# A nanobody against a single-stranded DNA-binding regulator

A phenylalanine stands out from a strand of our target, an ssDNA-binding transcriptional regulator from Neocallimastigaceae. All three binding loops of our starting nanobody, CDR1, CDR2 and CDR3, gather around it.

The target sequence, possibly one domain of the protein: MENKGKVGKVESNEDGSYTIQLDNKRRVQVSNFKNMTFVDIREFYKNSNNEYRPSKKGISLTMDAWKQLKESIVEIDHCIEELKTKN

The starting nanobody: QVQLVESGGGLVQAGDSLRLSCAASGRDDNYLLDGWFRQALGKEREFVAVIAREGSSTYYTDSVKGRFTISRDNAKNTVYLQMNSLKPEDTAVYYCARTSIVNGDYFRDPEFYDYWGQGTQVTVSS

Computed backbone of the complex, before any changes:
């Protein structure tokens, strides 16, 4: 995976948005649309011009949805732990 | 799945006004933007206007600024395009569309829209 050194690092984009690479193909992007901020989590692909483009596989979260996800992290971790203890 | 149905197209004279509607039905989706695009005969589909789901954040292509207004009635799940001071060059099939992709200015590119209506013809005669 050529980009492993970049995973988790916040990178600024020319349009003022920010990118955090999660793995080889998945990114978090934080961007504005007018006065609204979105957290976008999705797959990216490289087109024939070697440019990375968003795919349709993913989700854009409003700030309200992002807040709810953040507030749910402890419960998500609990669910993960419960699944590990099942045989 | 969301279904989008346009209405309100027709034949009008230059200088007239027309209001397009795009009614959405189906299950709740994770879309963030509603857009209007148009395609004139022999040309590629082009961006006209977009409105965010919250109903006040908009962008327009330059050729329609000041003449067209996109708006949204969330209670009716309907998006409108008010087209004033119509010109013959506005003649096209008008499509409404929805996307969940907000990154950069990709909202101007029809490739990034998930759902499309069937289109409504607008013809502006001189």
């Amino acid at each position: 995976m050529e980009n492993k050194g970049k995973v988790g690092k916040v990178e600024s984009n020319e349009d003022g948005s920010y990118t955090i690479q999660l793995d080889n193909k998945r990114r978090v992007q934080v961007s504005n649309f007018k006065n609204m901020t979105f957290v976008d989590i999705r797959e990216f692909y490289k087109n024939s011009n070697n440019e990375y483009r968003p795919s349709k596989k993913g989700i854009s979260l409003t700030m309200d949805a992002w807040k709810q996800l953040k507030e749910s992290i402890v419960e998500i971790d609990h669910c993960i732990e419960e699944l590990k203890t099942k045989n | 799945q969301v279904q989008l149905v346009e209405s309100g197209g027709g034949l009008v004279q230059a200088g007239d006004s027309l209001r397009l509607s795009c009614a959405a039905s189906g299950r709740d989706d994770n879309y963030l933007l509603d857009g209007w695009f148009r395609q004139a005969l022999g040309k590629e589909r082009e961006f006209v206007a977009v409105i965010a789901r919250e109903g006040s954040s908009t962008y327009y292509t330059d050729s329609v600024k000041g003449r067209f207004t996109i708006s949204r009635d969330n209670a009716k799940n309907t998006v409108y395009l008010q087209m004033n001071s119509l010109k013959p060059e506005d003649t096209a099939v008008y499509y409404c569309a929805r996307t969940s992709i907000v990154n950069g200015d990709y909202f101007r590119d029809p490739e990034f829209y998930d759902y499309w209506g069937q289109g409504t013809q607008v013809t502006v005669s001189s």

Residues are numbered sequentially along each chain, with no antibody scheme. Every structure and binding effect here is computed by a model rather than measured.

That phenylalanine, target Phe33, meets binder Leu33, Val50, Ala52, Ser57, Tyr59, Val102 and Phe107. CDR3 also reaches target Gln29, Pro54 and Ser60. Each mutant is built on and compared with the incumbent, our best design so far.

## CDR3 around target Pro54

Binder Ile101 only grazes target Arg42, Pro54, Ser55, Lys56 and Ser60. Would I101V bind any differently from the starting design?

Prediction: No, essentially no differently, so we keep isoleucine. Val101 rests against target Arg42, and binder Val102 and Glu111 gain backbone hydrogen bonds to target Ser60 and Lys56, respectively. New contacts need not add up to an advantage.

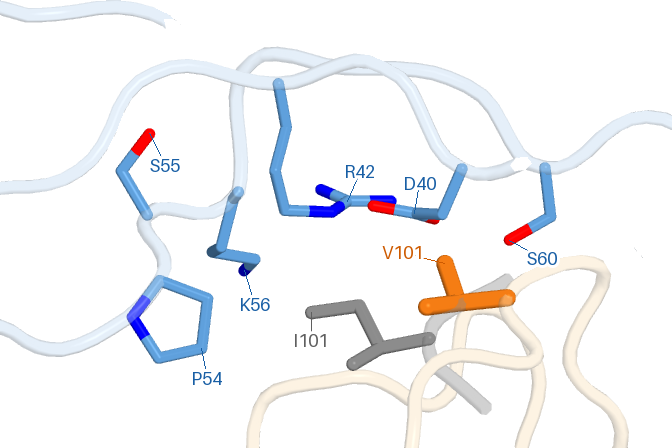
I101V, with the old side chain in gray, the new one in orange and target residues, including Arg42, Lys56 and Ser60, in blue. The close-ups each come from a single predicted structure, whose polar contacts are dashed; only those that persist from model to model count as bonds in the text.

Binder Tyr106 lies against target Pro54. Is Y106N good or bad news for binding?

Prediction: Good news; modelled binding improves, and Y106N joins the incumbent. Asn106 has no lasting contact with the target. Elsewhere, binder Thr58 gains a backbone hydrogen bond to target Lys34, while binder Val102 takes over Ser100's backbone bond to target Ser60 and leaves target Phe33. The benefit may be indirect, with a smaller residue letting the loops resettle.

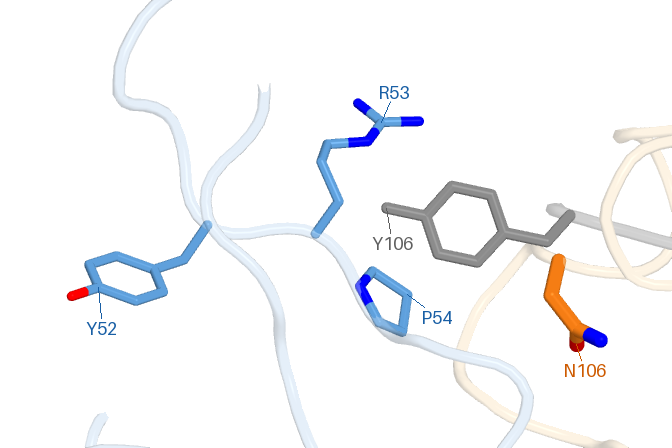
Y106N beside target Tyr52, Arg53 and Pro54.

Binder Phe112 also leans on target Pro54. How does binding shift, if at all, with F112H?

Prediction: It is not expected to shift, and the incumbent stays. His112 still touches the proline and adds a hydrogen bond to its backbone. That bond may merely repay the cost of taking a polar ring out of water.

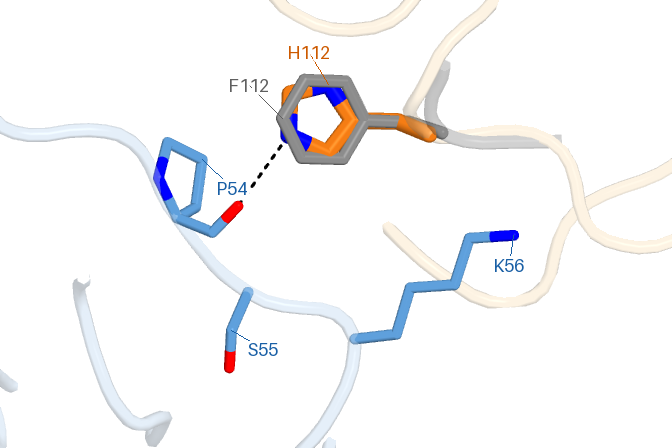
F112H with target Pro54, Ser55 and Lys56.

## The target's strands and the Pro54 patch

Binder Leu33 touches target Phe33, and binder Ser57 touches target Phe33 and Lys34. Should we prioritize L33S with S57A when choosing binders to make?

Prediction: No; computed binding falls steeply, and we keep neither edit. The model cannot place this mutant reliably. Lost hydrophobic cover for the target's ring is a plausible cause, but the edits are not separated.

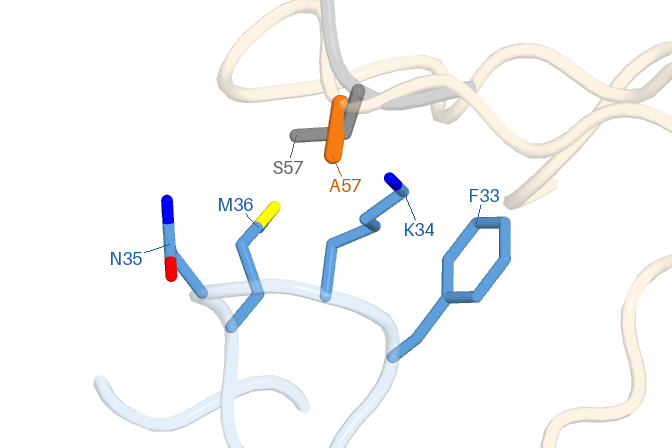
S57A, one edit of the pair, near target Phe33, Lys34 and Met36.

Binder Asn103 sits against target Gln29 and Asp40, hydrogen bonding to both. Does N103K sacrifice binding strength, preserve it or add to it?

Prediction: Modelled strength is sacrificed, so asparagine stays. Lysine might seem a natural partner for the aspartate, yet no dependable structure emerges. Perhaps its long, charged side chain fits this spot poorly.

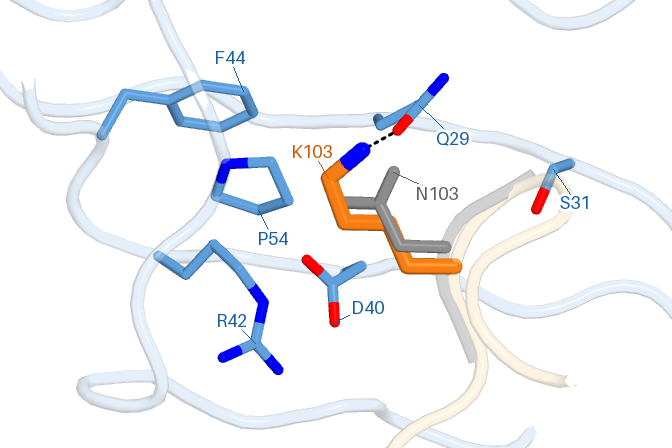
N103K among target Gln29, Asp40, Arg42 and Phe44.

Return to binder Phe112, resting on target Pro54. What does F112L do to target engagement?

Prediction: Probably stronger engagement, and F112L is carried forward. Leu112 touches the same proline, so the contacts alone do not explain the gain. A branched aliphatic side chain may fit against that ring better than a flat aromatic one.

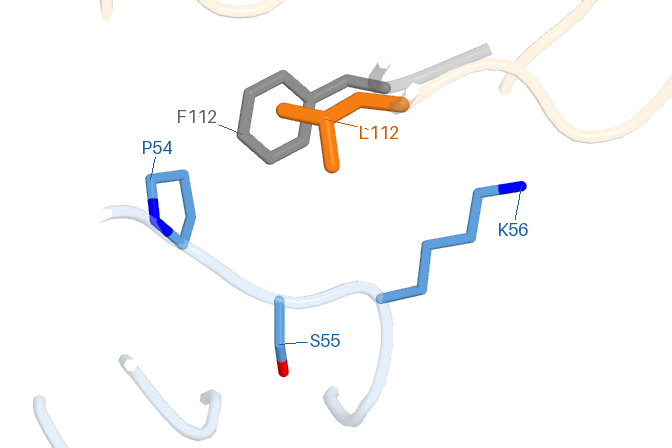
F112L beside target Pro54, Ser55 and Lys56.

Binder Leu112 now covers target Pro54. Would L112N bind any differently from the incumbent?

Prediction: Yes, more weakly in the model, so leucine remains. Asn112 hardly meets the proline. Asparagine is close to leucine in size, which suggests that nonpolar character matters here.

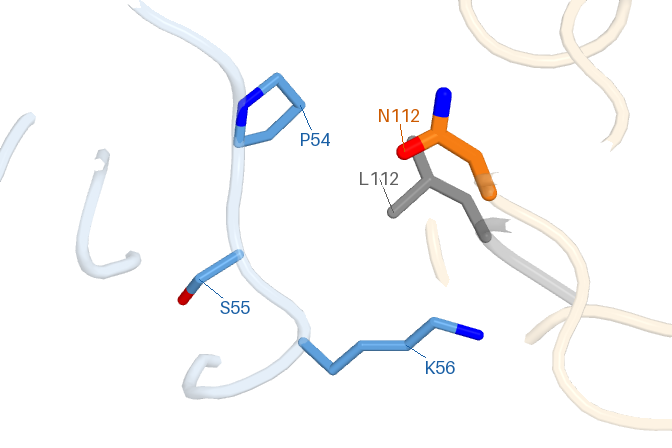
L112N with target Pro54, Ser55 and Lys56.

Binder Asn103 still hydrogen bonds to target Gln29 and Asp40. Is N103T good or bad news?

Prediction: Neither; computed binding is about level, and the incumbent stands. Thr103 keeps the bond to Asp40, gives up Gln29 and touches target Pro54. Added nonpolar contact may offset the lost hydrogen bond.

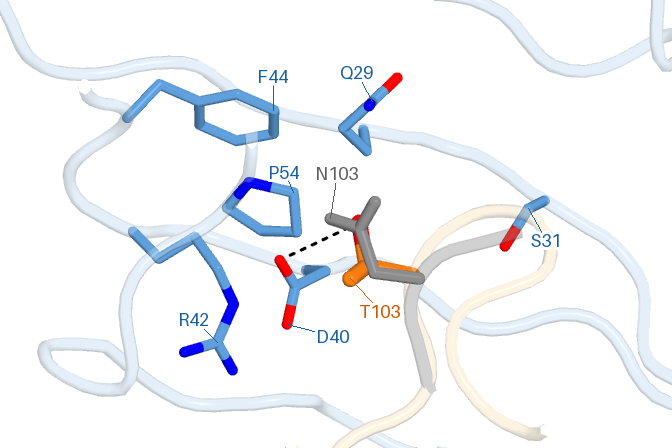
N103T amid target Gln29, Asp40 and Pro54.

Take that same Asn103, with its bonds to target Gln29 and Asp40, and binder Asp109, which just brushes target Arg53. How does binding shift, if at all, with N103H and D109P together?

Prediction: It shifts far downward in the model, and both edits are dropped. The complex is too uncertain for us to read its contacts. Histidine could crowd the site, or proline could distort CDR3 by restricting its backbone; we cannot tell which, if either, is responsible.

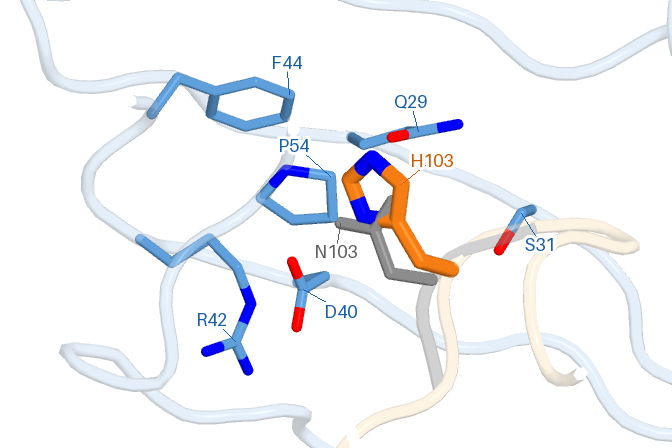
N103H, one edit of the pair, with target Gln29, Asp40 and Phe44.

Binder Leu33 presses on the ring of target Phe33. Should we prioritize L33I?

Prediction: No; expected binding falls, and we retain leucine. Ile33 touches the same ring, so no lost partner accounts for the decline. Branching closer to the backbone may make for a poorer fit.

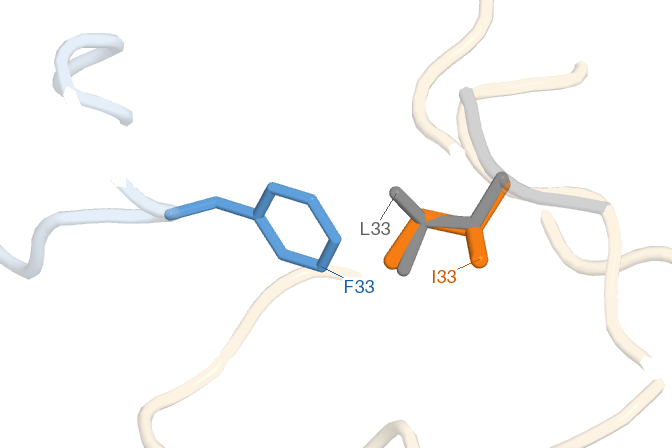
The binder's L33I edit beside target Phe33.

Next to binder Asn103, bonded to target Gln29 and Asp40, binder Gly104 makes a backbone hydrogen bond to target Ser31. Does N103I with G104R sacrifice binding strength, preserve it or add to it?

Prediction: Modelled strength improves, and both edits enter the incumbent. Ile103 trades hydrogen bonds for packing across target Gln29, Asp40, Phe44 and Pro54. Arg104 keeps the backbone bond, lies along target Asn13, forms a salt bridge with target Asp15 and hydrogen bonds to target Ser17.

Binder Val102 also regains target Phe33, and binder Asp105 no longer sits near the like charge of target Asp15. Broader packing and better charge pairing may both help, though neither edit can claim the gain alone.

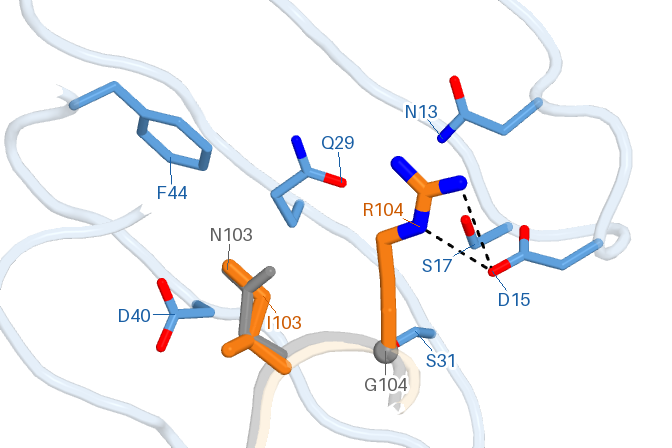
N103I and G104R with target Asn13, Asp15, Ser17, Gln29, Ser31, Asp40 and Phe44.

## Packing against target Pro54 and Phe33

Binder Ile103 spans target Gln29, Asp40, Phe44 and Pro54, sharing the proline with binder Leu112. What does I103L with L112V do to engagement?

Prediction: Probably much weaker engagement, so the incumbent holds. Leu103 loses Gln29 and Phe44, and Val112 only skims target Pro54 and Lys56. A new salt bridge from binder Asp114 to that lysine apparently cannot make up for poorer packing at one or both positions.

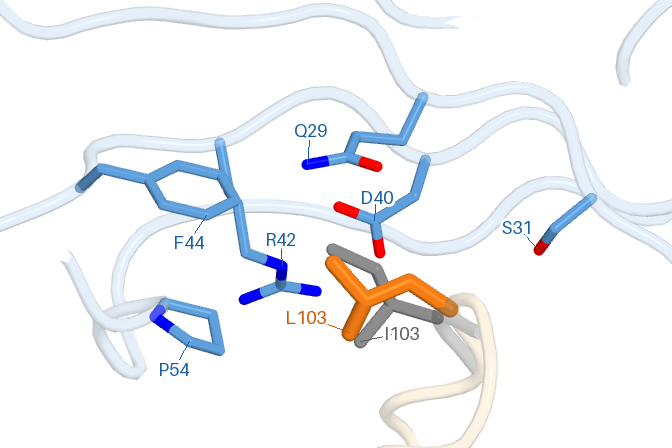
I103L, one edit of the pair, among target Gln29, Asp40, Phe44 and Pro54.

Binder Val102 touches target Phe33 and Phe38 and bonds through its backbone to target Ser60, while binder Leu112 rests on target Pro54. Would V102I with L112P bind any differently from the incumbent?

Prediction: Yes, far more weakly by computation, and neither edit is kept. Ile102 retains Phe38 and Ser60 but loses Phe33, and Pro112 has no stable target contact. Backbone bonds from binder Thr58 and Tyr113 disappear, although binder Glu111 and Asp114 pick up target Lys56. Lost packing or a loop reshaped by proline could be responsible.

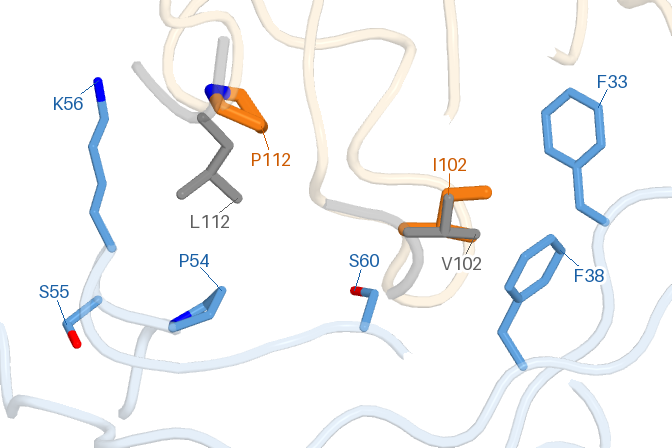
V102I and L112P with target Phe33, Phe38, Pro54, Lys56 and Ser60.

Consider binder Leu33 against target Phe33 again. Is L33R good or bad news?

Prediction: Very bad news for modelled binding, so leucine stays. The model finds no trustworthy arrangement for the complex. A long, charged side chain probably suits this hydrophobic contact poorly, especially where even isoleucine falls short.

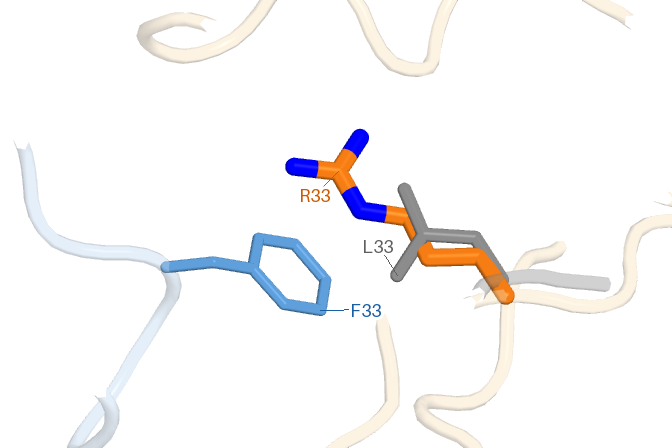
The binder's L33R edit next to target Phe33.

## The base of CDR3 and target Lys56

Binder Leu112 remains on target Pro54, which lies between target Arg53 and Lys56 in sequence. How does binding shift, if at all, with L112D?

Prediction: Computed binding drops sharply, and the incumbent is unchanged. Asp112 exchanges the proline for a salt bridge with Arg53, and binder Asp114 pairs with Lys56. Among other changes, binder Thr58, Ile101 and Val102 lose contacts with target Lys34, Lys56 and Phe33, respectively. Salt bridges compete with water, and here they seem a poor substitute for nonpolar packing.

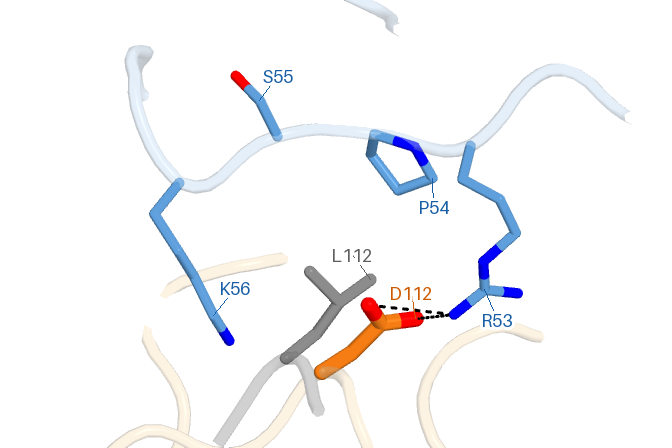
L112D beside target Arg53, Pro54 and Lys56.

Binder Glu111 makes only glancing contact with target Tyr45 and Lys56. Should we prioritize E111F?

Prediction: There is no particular reason to; expected binding is about the same, and glutamate stays. Phe111 lies against Lys56 and makes a backbone hydrogen bond to it, but binder Ile101 loses that lysine and binder Val102 loses target Phe33. The gains and losses may cancel.

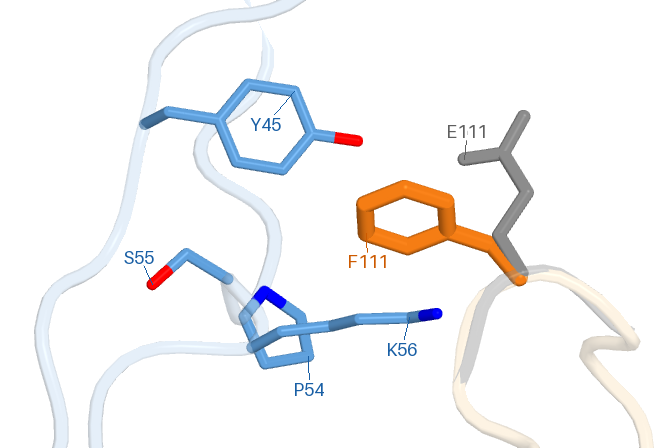
E111F with target Tyr45, Pro54 and Lys56.

Binder Tyr113 hydrogen bonds to target Lys56 through its backbone. Does Y113R sacrifice binding strength, preserve it or add to it?

Prediction: A great deal of modelled strength is sacrificed, so we keep tyrosine. Arg113 retains the backbone bond, yet binder Leu112 leaves target Pro54, binder Val102 leaves target Phe33, and binder Tyr59 loses its bond to the backbone of target Lys34. Tyr113 may support the loop shape on which other contacts depend.

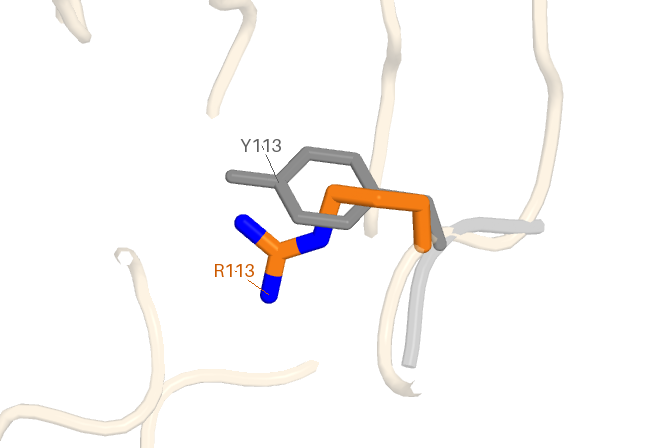
Y113R, with no target residue near enough to be drawn.

## The whole interface

The best design carries Y106N, F112L, N103I and G104R. It is predicted to bind far better than the starting nanobody, and the model is confident of its interface.

Its sequence: QVQLVESGGGLVQAGDSLRLSCAASGRDDNYLLDGWFRQALGKEREFVAVIAREGSSTYYTDSVKGRFTISRDNAKNTVYLQMNSLKPEDTAVYYCARTSIVIRDNFRDPELYDYWGQGTQVTVSS

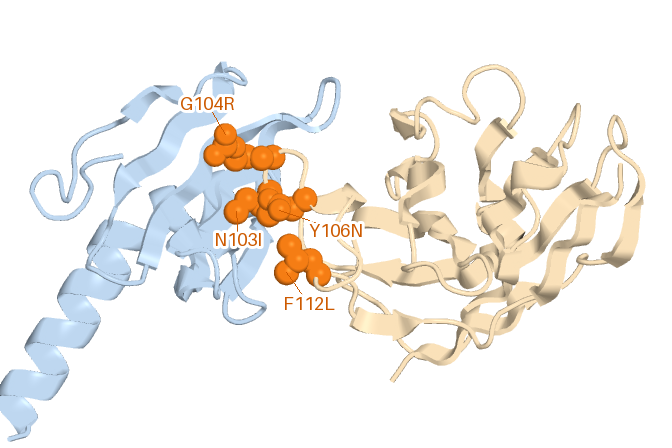
The final complex, with the target in pale blue, the binder in pale orange and side chains that differ from the start as orange spheres.

What, then, does this target want? The predictions favor close packing around target Phe33, with leucine at binder position 33 and the starting CDR2 residues, Val102 and Phe107 alongside it. At binder position 112, facing target Pro54, they prefer leucine to the aromatic, polar and acidic side chains tried.

They also favor binder Ile103 and Arg104 as a pair, the hydrophobic residue reaching target Phe44 and the positive one reaching target Asp15. Small, polar asparagine is preferred to tyrosine at binder position 106, and tyrosine to arginine at 113, both probably through loop shape. Binder positions 101 and 111 tolerate the edits tried without benefiting.

The predictions argue against arginine or even isoleucine at binder position 33, lysine at 103, and trading the packing at 112 for a salt bridge. Judge each new contact together with whatever the rest of the interface gives up.